A methionine on a helix of the target, a DUF6978 family protein from Schleiferilactobacillus harbinensis, marked the spot where a helix and a strand of the starting 67-residue minibinder both touched it. Every structure and outcome described here was computed, and none has been tested at the bench.

Target sequence: MNGAQYILHSYQGRRASKYSIHLRFSETHLYLIRLCINGSRHHNLDGTVVGVNDLHVYKHHEDTGDIESYAYSLDATPFSDIQGLSEALDKFMEYTINH

Starting binder: MSDAQKAQQAILNEAKRIIDNAKPDEGPLFITLLFPASAYAEGTFVIPKKIEEVRYLARNGKVRRLN

The two are predicted to dock like this:
């Protein structure tokens, strides 16, 4: 078995309508991607603002070691019409495996 | 479906079962799964031996683990 591992962490708030899922490296805890539903609005460094339903993608700058995150709206993703954490988990797994 | 994909689906189904049975009055739900990187990189899930960590956080502050 290869030594590198991922952590998939899912969270559901007191209300089932608020949830998130993220994928990160187990050893370094570097984030790769995060789905947030009914979270907070996000202000990207380029000035764009994304609502409370967003997909955060983390970029690792190999030349500097810096980590940058960027939030996208869910409109063009499989997550645009999901109903709860259970369905979101299915789609998140499919999305991350294929990307 | 490959054996690795079946194993991944079984872990996912258990996580979904926990989510679907979670009670709102027990507070937020946290589920942490640990996967080999090669399973993701190749689109194939290398069989995990068990769910590495599953936990709940009840409203009274208790944390429950399966392993």

That methionine was Met93. The binder's first helix laid Gln8, Leu12, Lys16 and Ile19 along the target's helical surface from Leu85 to Met93. Its first strand, Leu29 to Phe35, paired through backbone hydrogen bonds with the target strand spanning Tyr6 to Gln12. Each mutant was made from the best design so far, called the parent sequence, and compared with it.

With binder Ile31 changed to Val, engagement with the target was predicted to be preserved. This strand residue had bonded to target Ser10 through its backbone, which valine could in principle also do. The mutant's placement was uncertain, however, and the parent sequence stayed.

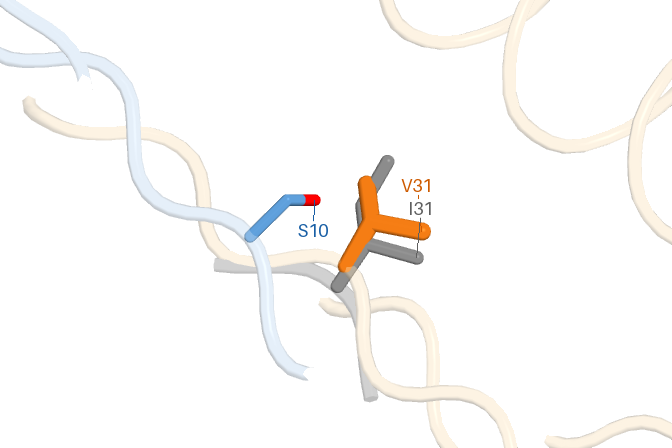
Ile31 to Val beside target Ser10, with the old side chain gray, the new one orange and the target blue. Here and below, any dashes link polar atoms that lie close in one sampled model; some don't hold up in repeat predictions, and the text doesn't count them.

The Ile19 to Val mutant was set against the parent sequence, and its computed binding was about the same. The pose shifted, but valine still rested against target Leu85 and Ser86, suggesting that this helix position could spare a methyl group. The mutation was not kept.

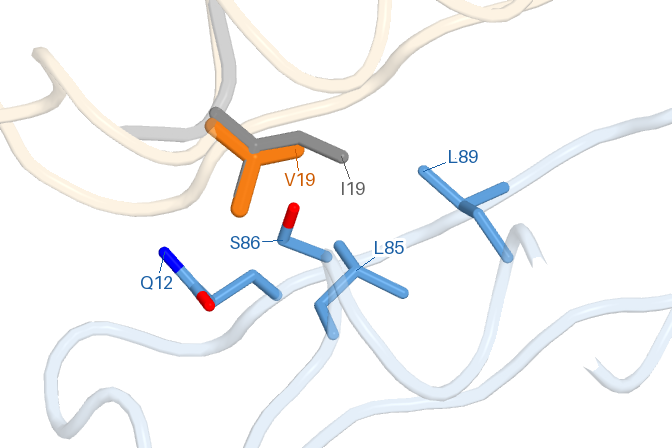
Ile19 to Val, with target Gln12, Leu85, Ser86 and Leu89.

In silico, the affinity of the Ile19 to Leu mutant declined. Where isoleucine had met target Leu85 and Ser86, leucine gave no reliable arrangement. Isoleucine and valine both branch at the beta carbon, so shape may have mattered as well as hydrophobicity.

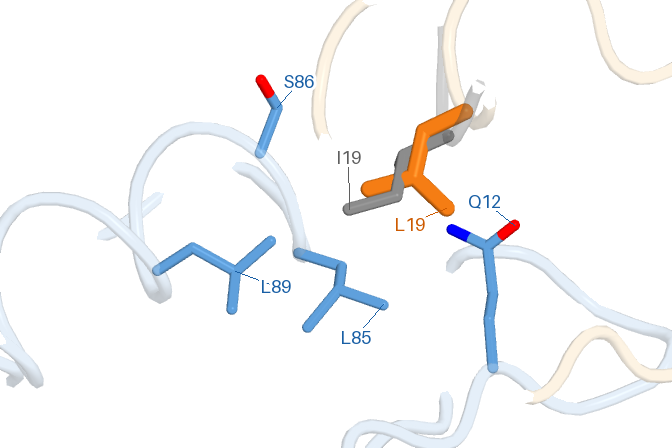
Ile19 to Leu, with target Leu85, Ser86 and Leu89.

With Ala37 to Asp in a loop, the binder was expected to bind far better. Alanine had made a backbone hydrogen bond with target Ala4 and leaned on that residue and Tyr6, whereas aspartate only grazed target Asn2, Gly3 and Gln5. Binder Tyr40 also left target Tyr6, while binder Pro28 gained target Gly13, and binder Ile31 gained a backbone hydrogen bond to target His9 and packing against Ser10. Aspartate may suit those polar neighbours, but its light contacts hardly explain the gain, which perhaps came from reseating the strand. This mutant became the parent sequence.

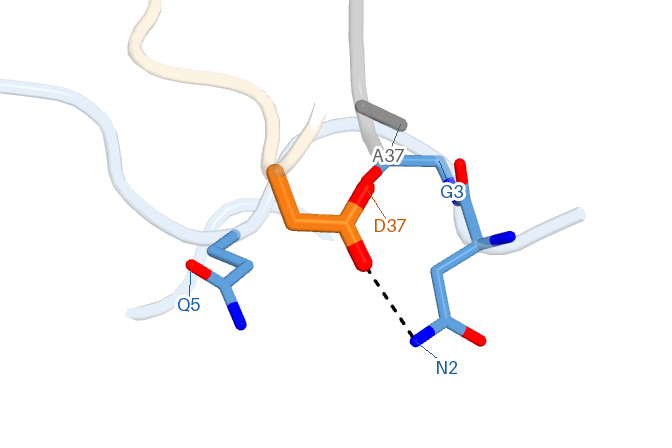
Ala37 to Asp near target Asn2, Gly3 and Gln5, with the old binder laid onto the new pose.

When the binder took on Thr32 to Trp and Asp37 to His, its predicted engagement was severely impaired. No dependable complex emerged. Tryptophan replaced a small strand residue that had hydrogen-bonded to target His9, and histidine removed the loop's new negative charge. Either could have been responsible.

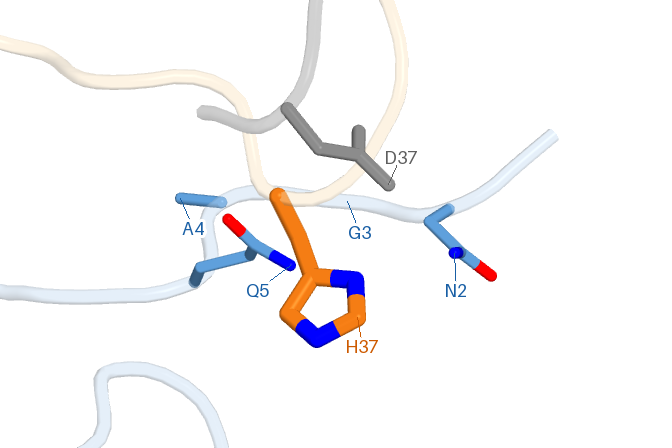
Asp37 to His near target Asn2 to Gln5, with the mutant laid onto the earlier pose.

Set against the parent sequence, the Ala15 to Ile mutant was far inferior in modelled binding. Alanine, on the first helix, had just brushed target Leu89, and the mutant could not be placed with confidence. A light contact need not mean spare room, and isoleucine was probably too bulky.

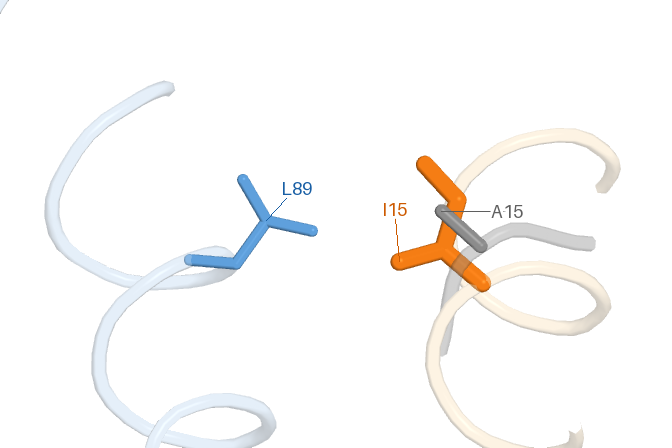
Ala15 to Ile beside target Leu89.

Computed affinity fell sharply for Ala15 to Glu combined with Ile31 to Leu, and the binding mode was unresolved. Glutamate would bring a charge near hydrophobic target Leu89, while leucine reshaped a strand residue that had engaged target His9 and Ser10. Their effects could not be separated.

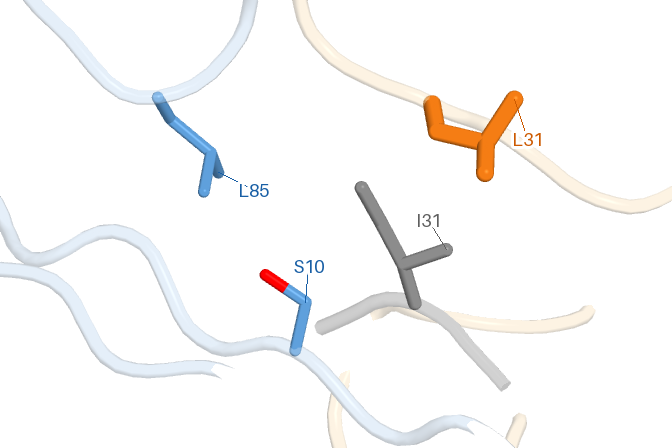
Ile31 to Leu near target Ser10 and Leu85, with the mutant laid onto the earlier pose.

With Phe35 to Lys in place, the binder was predicted to bind far worse. Phenylalanine had paired its backbone with target Tyr6 and set its ring against target Leu8 and Met93. The mutant had no trustworthy pose, plausibly because a charged amine suits that oily patch poorly.

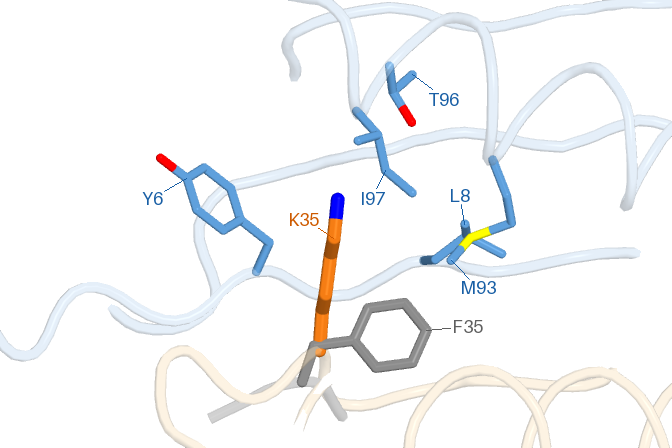
Phe35 to Lys, with target Tyr6, Leu8 and Met93.

Once the first helix took on Leu12 to Phe and Lys16 to Leu, modelled engagement was greatly impaired. Leu12 had nestled against target Leu89 and Met93, and Lys16 had formed a salt bridge with target Asp90. Crowding by the ring, loss of the charge pair, or both may explain why no clear pose remained.

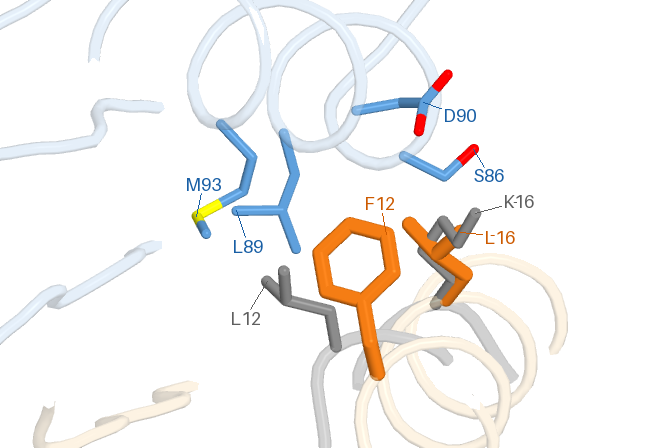
Leu12 to Phe and Lys16 to Leu, with target Ser86, Leu89, Asp90 and Met93.

The Ile19 to Glu mutant was compared with the parent sequence, and its predicted binding was far inferior. Packing against target Leu85 and Ser86 gave way to an uncertain placement. Taken with valine and leucine, glutamate pointed to a preference for a nonpolar, beta-branched side chain here.

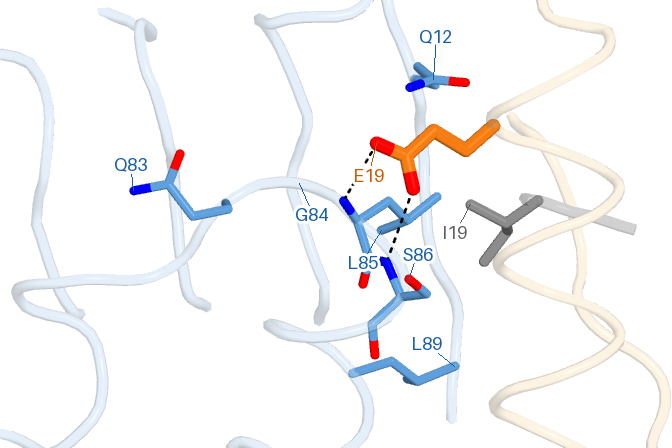
Ile19 to Glu, with target Gln83 to Ser86 and Leu89.

In silico, the Leu29 to Lys mutant lost much affinity. Leucine had shared a backbone hydrogen bond with target Gln12, and the mutant found no settled position. Lysine has the same backbone, so that contact alone does not explain the loss.

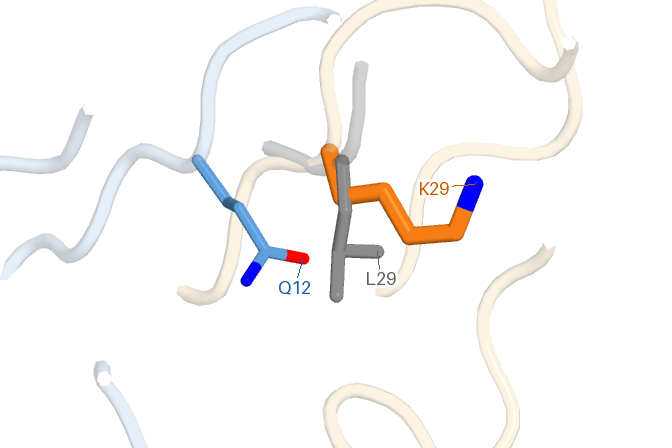
Leu29 to Lys beside target Gln12.

Carrying Pro24 to Asp, the binder was expected to bind far worse. This loop proline had skimmed target Arg14, and aspartate lightly touched target Arg14, Arg15 and Ala16. An acid near two arginines looks attractive, so the cause may lie elsewhere, perhaps in the loss of proline's rigidity.

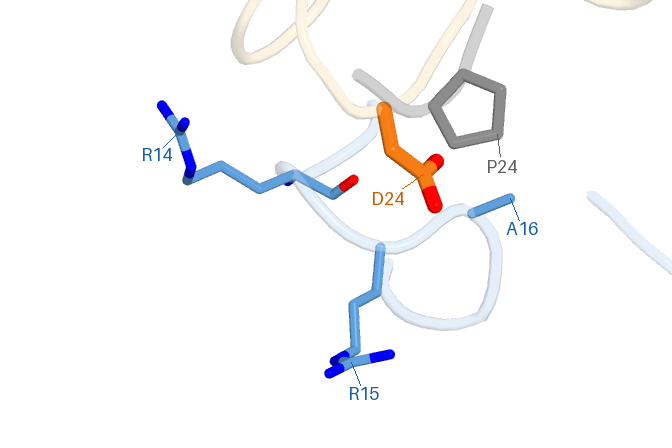
Pro24 to Asp, with target Arg14, Arg15 and Ala16.

When the binder took on Phe35 to Tyr, its computed engagement was badly impaired. A single added hydroxyl left the complex ill defined. Burying that polar group near target Leu8 and Met93, where the plain ring had sat, was probably costly.

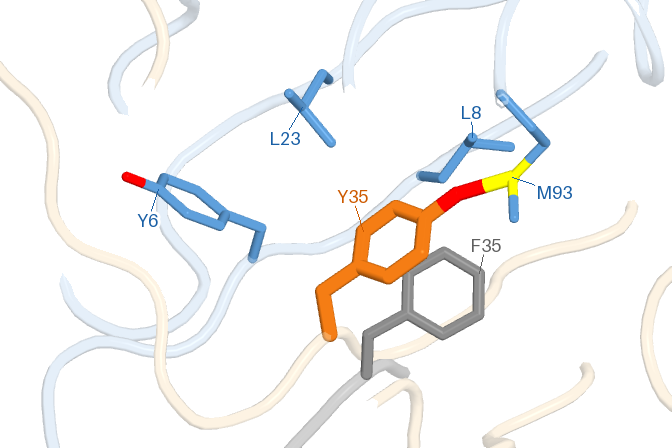
Phe35 to Tyr, with target Tyr6, Leu8, Leu23 and Met93.

Against the parent sequence, the Phe35 to Ile mutant was inferior in predicted binding. Isoleucine kept the backbone bond to target Tyr6 and the contacts with Leu8 and Met93, and added packing against Tyr6, although binder Ile31 stopped packing against target Ser10. The loss was milder than with lysine or tyrosine, suggesting that nonpolar character came first and the ring's shape added to it.

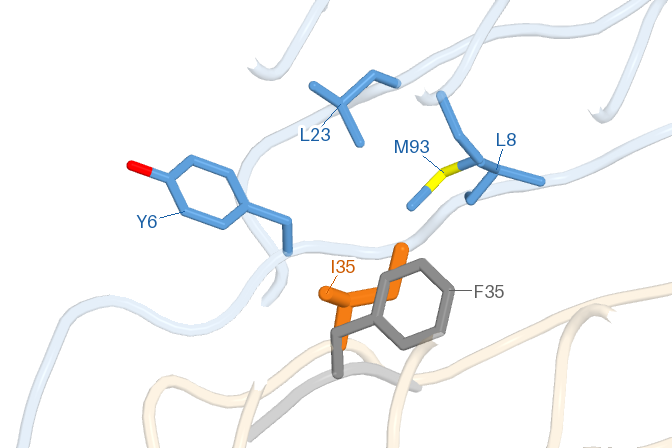
Phe35 to Ile, with target Tyr6, Leu8, Leu23 and Met93.

The modelled affinity of the Leu34 to Asp mutant declined steeply. Leucine had made only glancing contact with target Tyr6, Ile7 and Ser26, yet the mutant could not be positioned reliably. Aspartate is a poor strand former and may have unsettled the pairing.

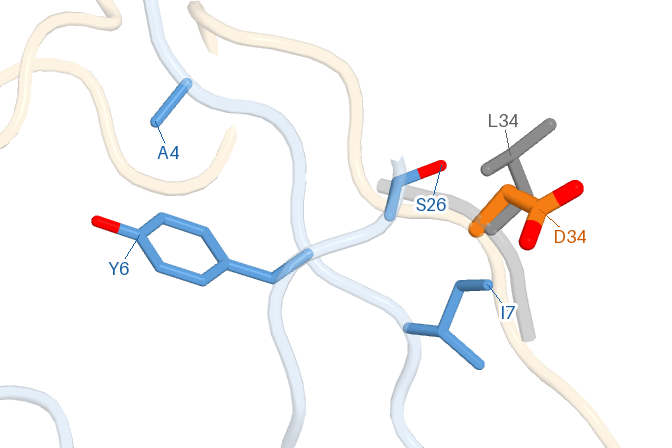
Leu34 to Asp, with target Ala4, Tyr6, Ile7 and Ser26.

With its own Ala4 changed to Ser and Leu29 to Phe, the binder was predicted to bind better. Position 4, in the first helix, had no steady target contact before or after. Phe29 kept the backbone bond with target Gln12 and now also lay against it, while binder Ile31 lost its bond to target His9 and its packing against Ser10. The broad ring is the likelier contributor, but neither mutation was tried alone. Both entered the parent sequence.

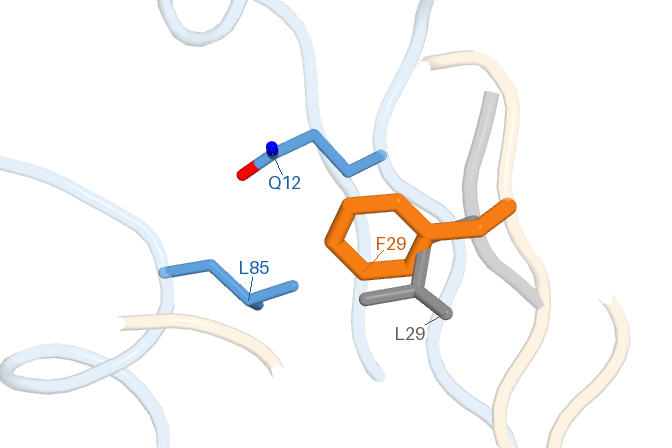
Leu29 to Phe, with target Gln12 and Leu85.

When the binder took on Gly27 to Leu, its predicted engagement was enhanced. The loop glycine had scarcely reached target Gly13 and Arg14, whereas leucine pressed against Arg14, probably using the nonpolar stretch of the arginine side chain. Binder Ile31 gained a backbone hydrogen bond to target Ser10, and binder Phe30 lost its packing against target Tyr11. The mutation was carried forward.

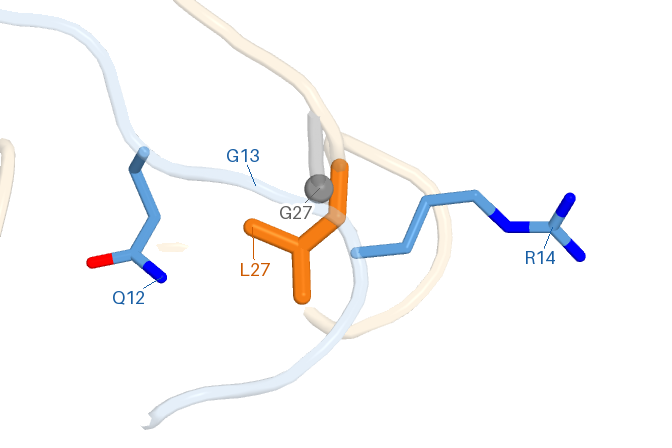
Gly27 to Leu, with target Gln12, Gly13 and Arg14.

The Pro28 to Ala mutant was set against this parent sequence, and its computed binding was far inferior. Proline had fitted against target Tyr11, Gly13 and Arg14, and alanine yielded no convincing complex. It likely removed both contact surface and stiffness just ahead of the strand.

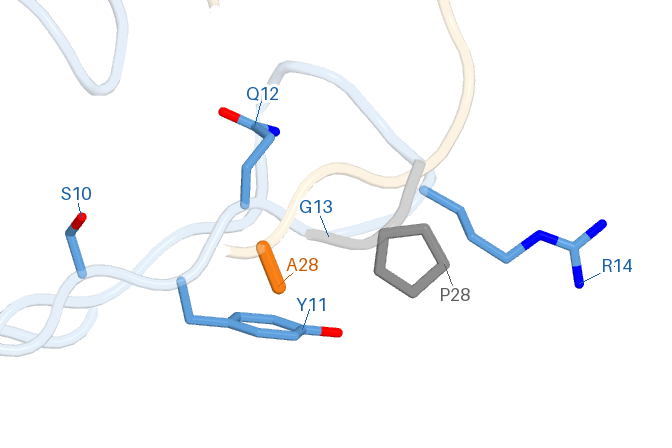
Pro28 to Ala near target Ser10 to Arg14, with the mutant laid onto the earlier pose.

In silico, affinity dropped greatly for the Leu34 to Tyr mutant. Tyrosine packed against target Ile7, which leucine had only brushed. Binder Phe30 regained target Tyr11, binder Ile47 reached target Leu23 and Thr96, and binder Lys49 moved away from the like charge of target Arg14, but binder Leu12 lost target Met93. These mostly favorable-looking changes do not readily explain so large a drop.

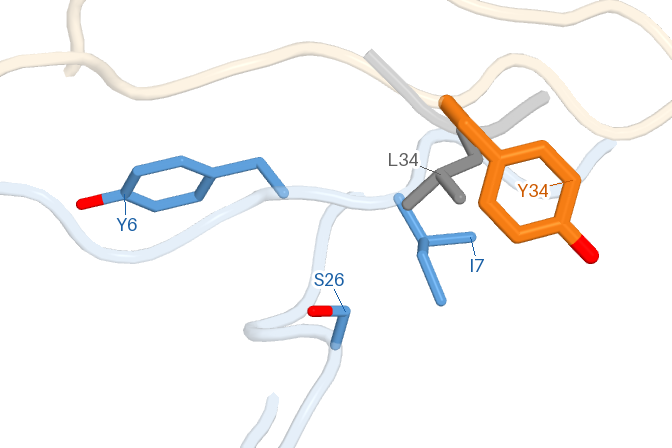
Leu34 to Tyr, with target Tyr6, Ile7 and Ser26.

The best design overall carried Ala4 to Ser, Gly27 to Leu, Leu29 to Phe and Ala37 to Asp. It was predicted to bind far better than the starting binder, with a confidently modelled interface.

Final binder: MSDSQKAQQAILNEAKRIIDNAKPDELPFFITLLFPDSAYAEGTFVIPKKIEEVRYLARNGKVRRLN

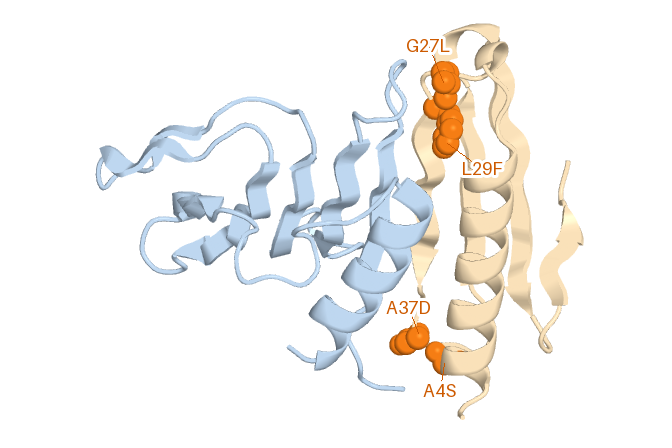
The final complex, with the target pale blue, the binder pale orange and the side chains that differ from the start as orange spheres.

For this target, the predictions favored a binder strand whose residues 29, 31, 33 and 35 paired with target Gln12, Ser10, Leu8 and Tyr6, with binder Thr32 bonding to target His9. Along that strand they preferred phenylalanine at 35 against target Met93, leucine at 34, and probably phenylalanine at 29. On the binder helix they favored a small residue at 15 and a beta-branched hydrophobe at 19. The best design also kept Leu12 against target Leu89 and Met93, Lys16 paired with target Asp90, and Asp20 bonded to target Ser86, though none of these was tested alone. In the binder loops, the predictions favored prolines at 24 and 28, leucine at 27 against target Arg14, and aspartate at 37. They disfavored the charges tried at binder positions 19, 29, 34 and 35, tyrosine at 34 or 35, and added bulk at 15.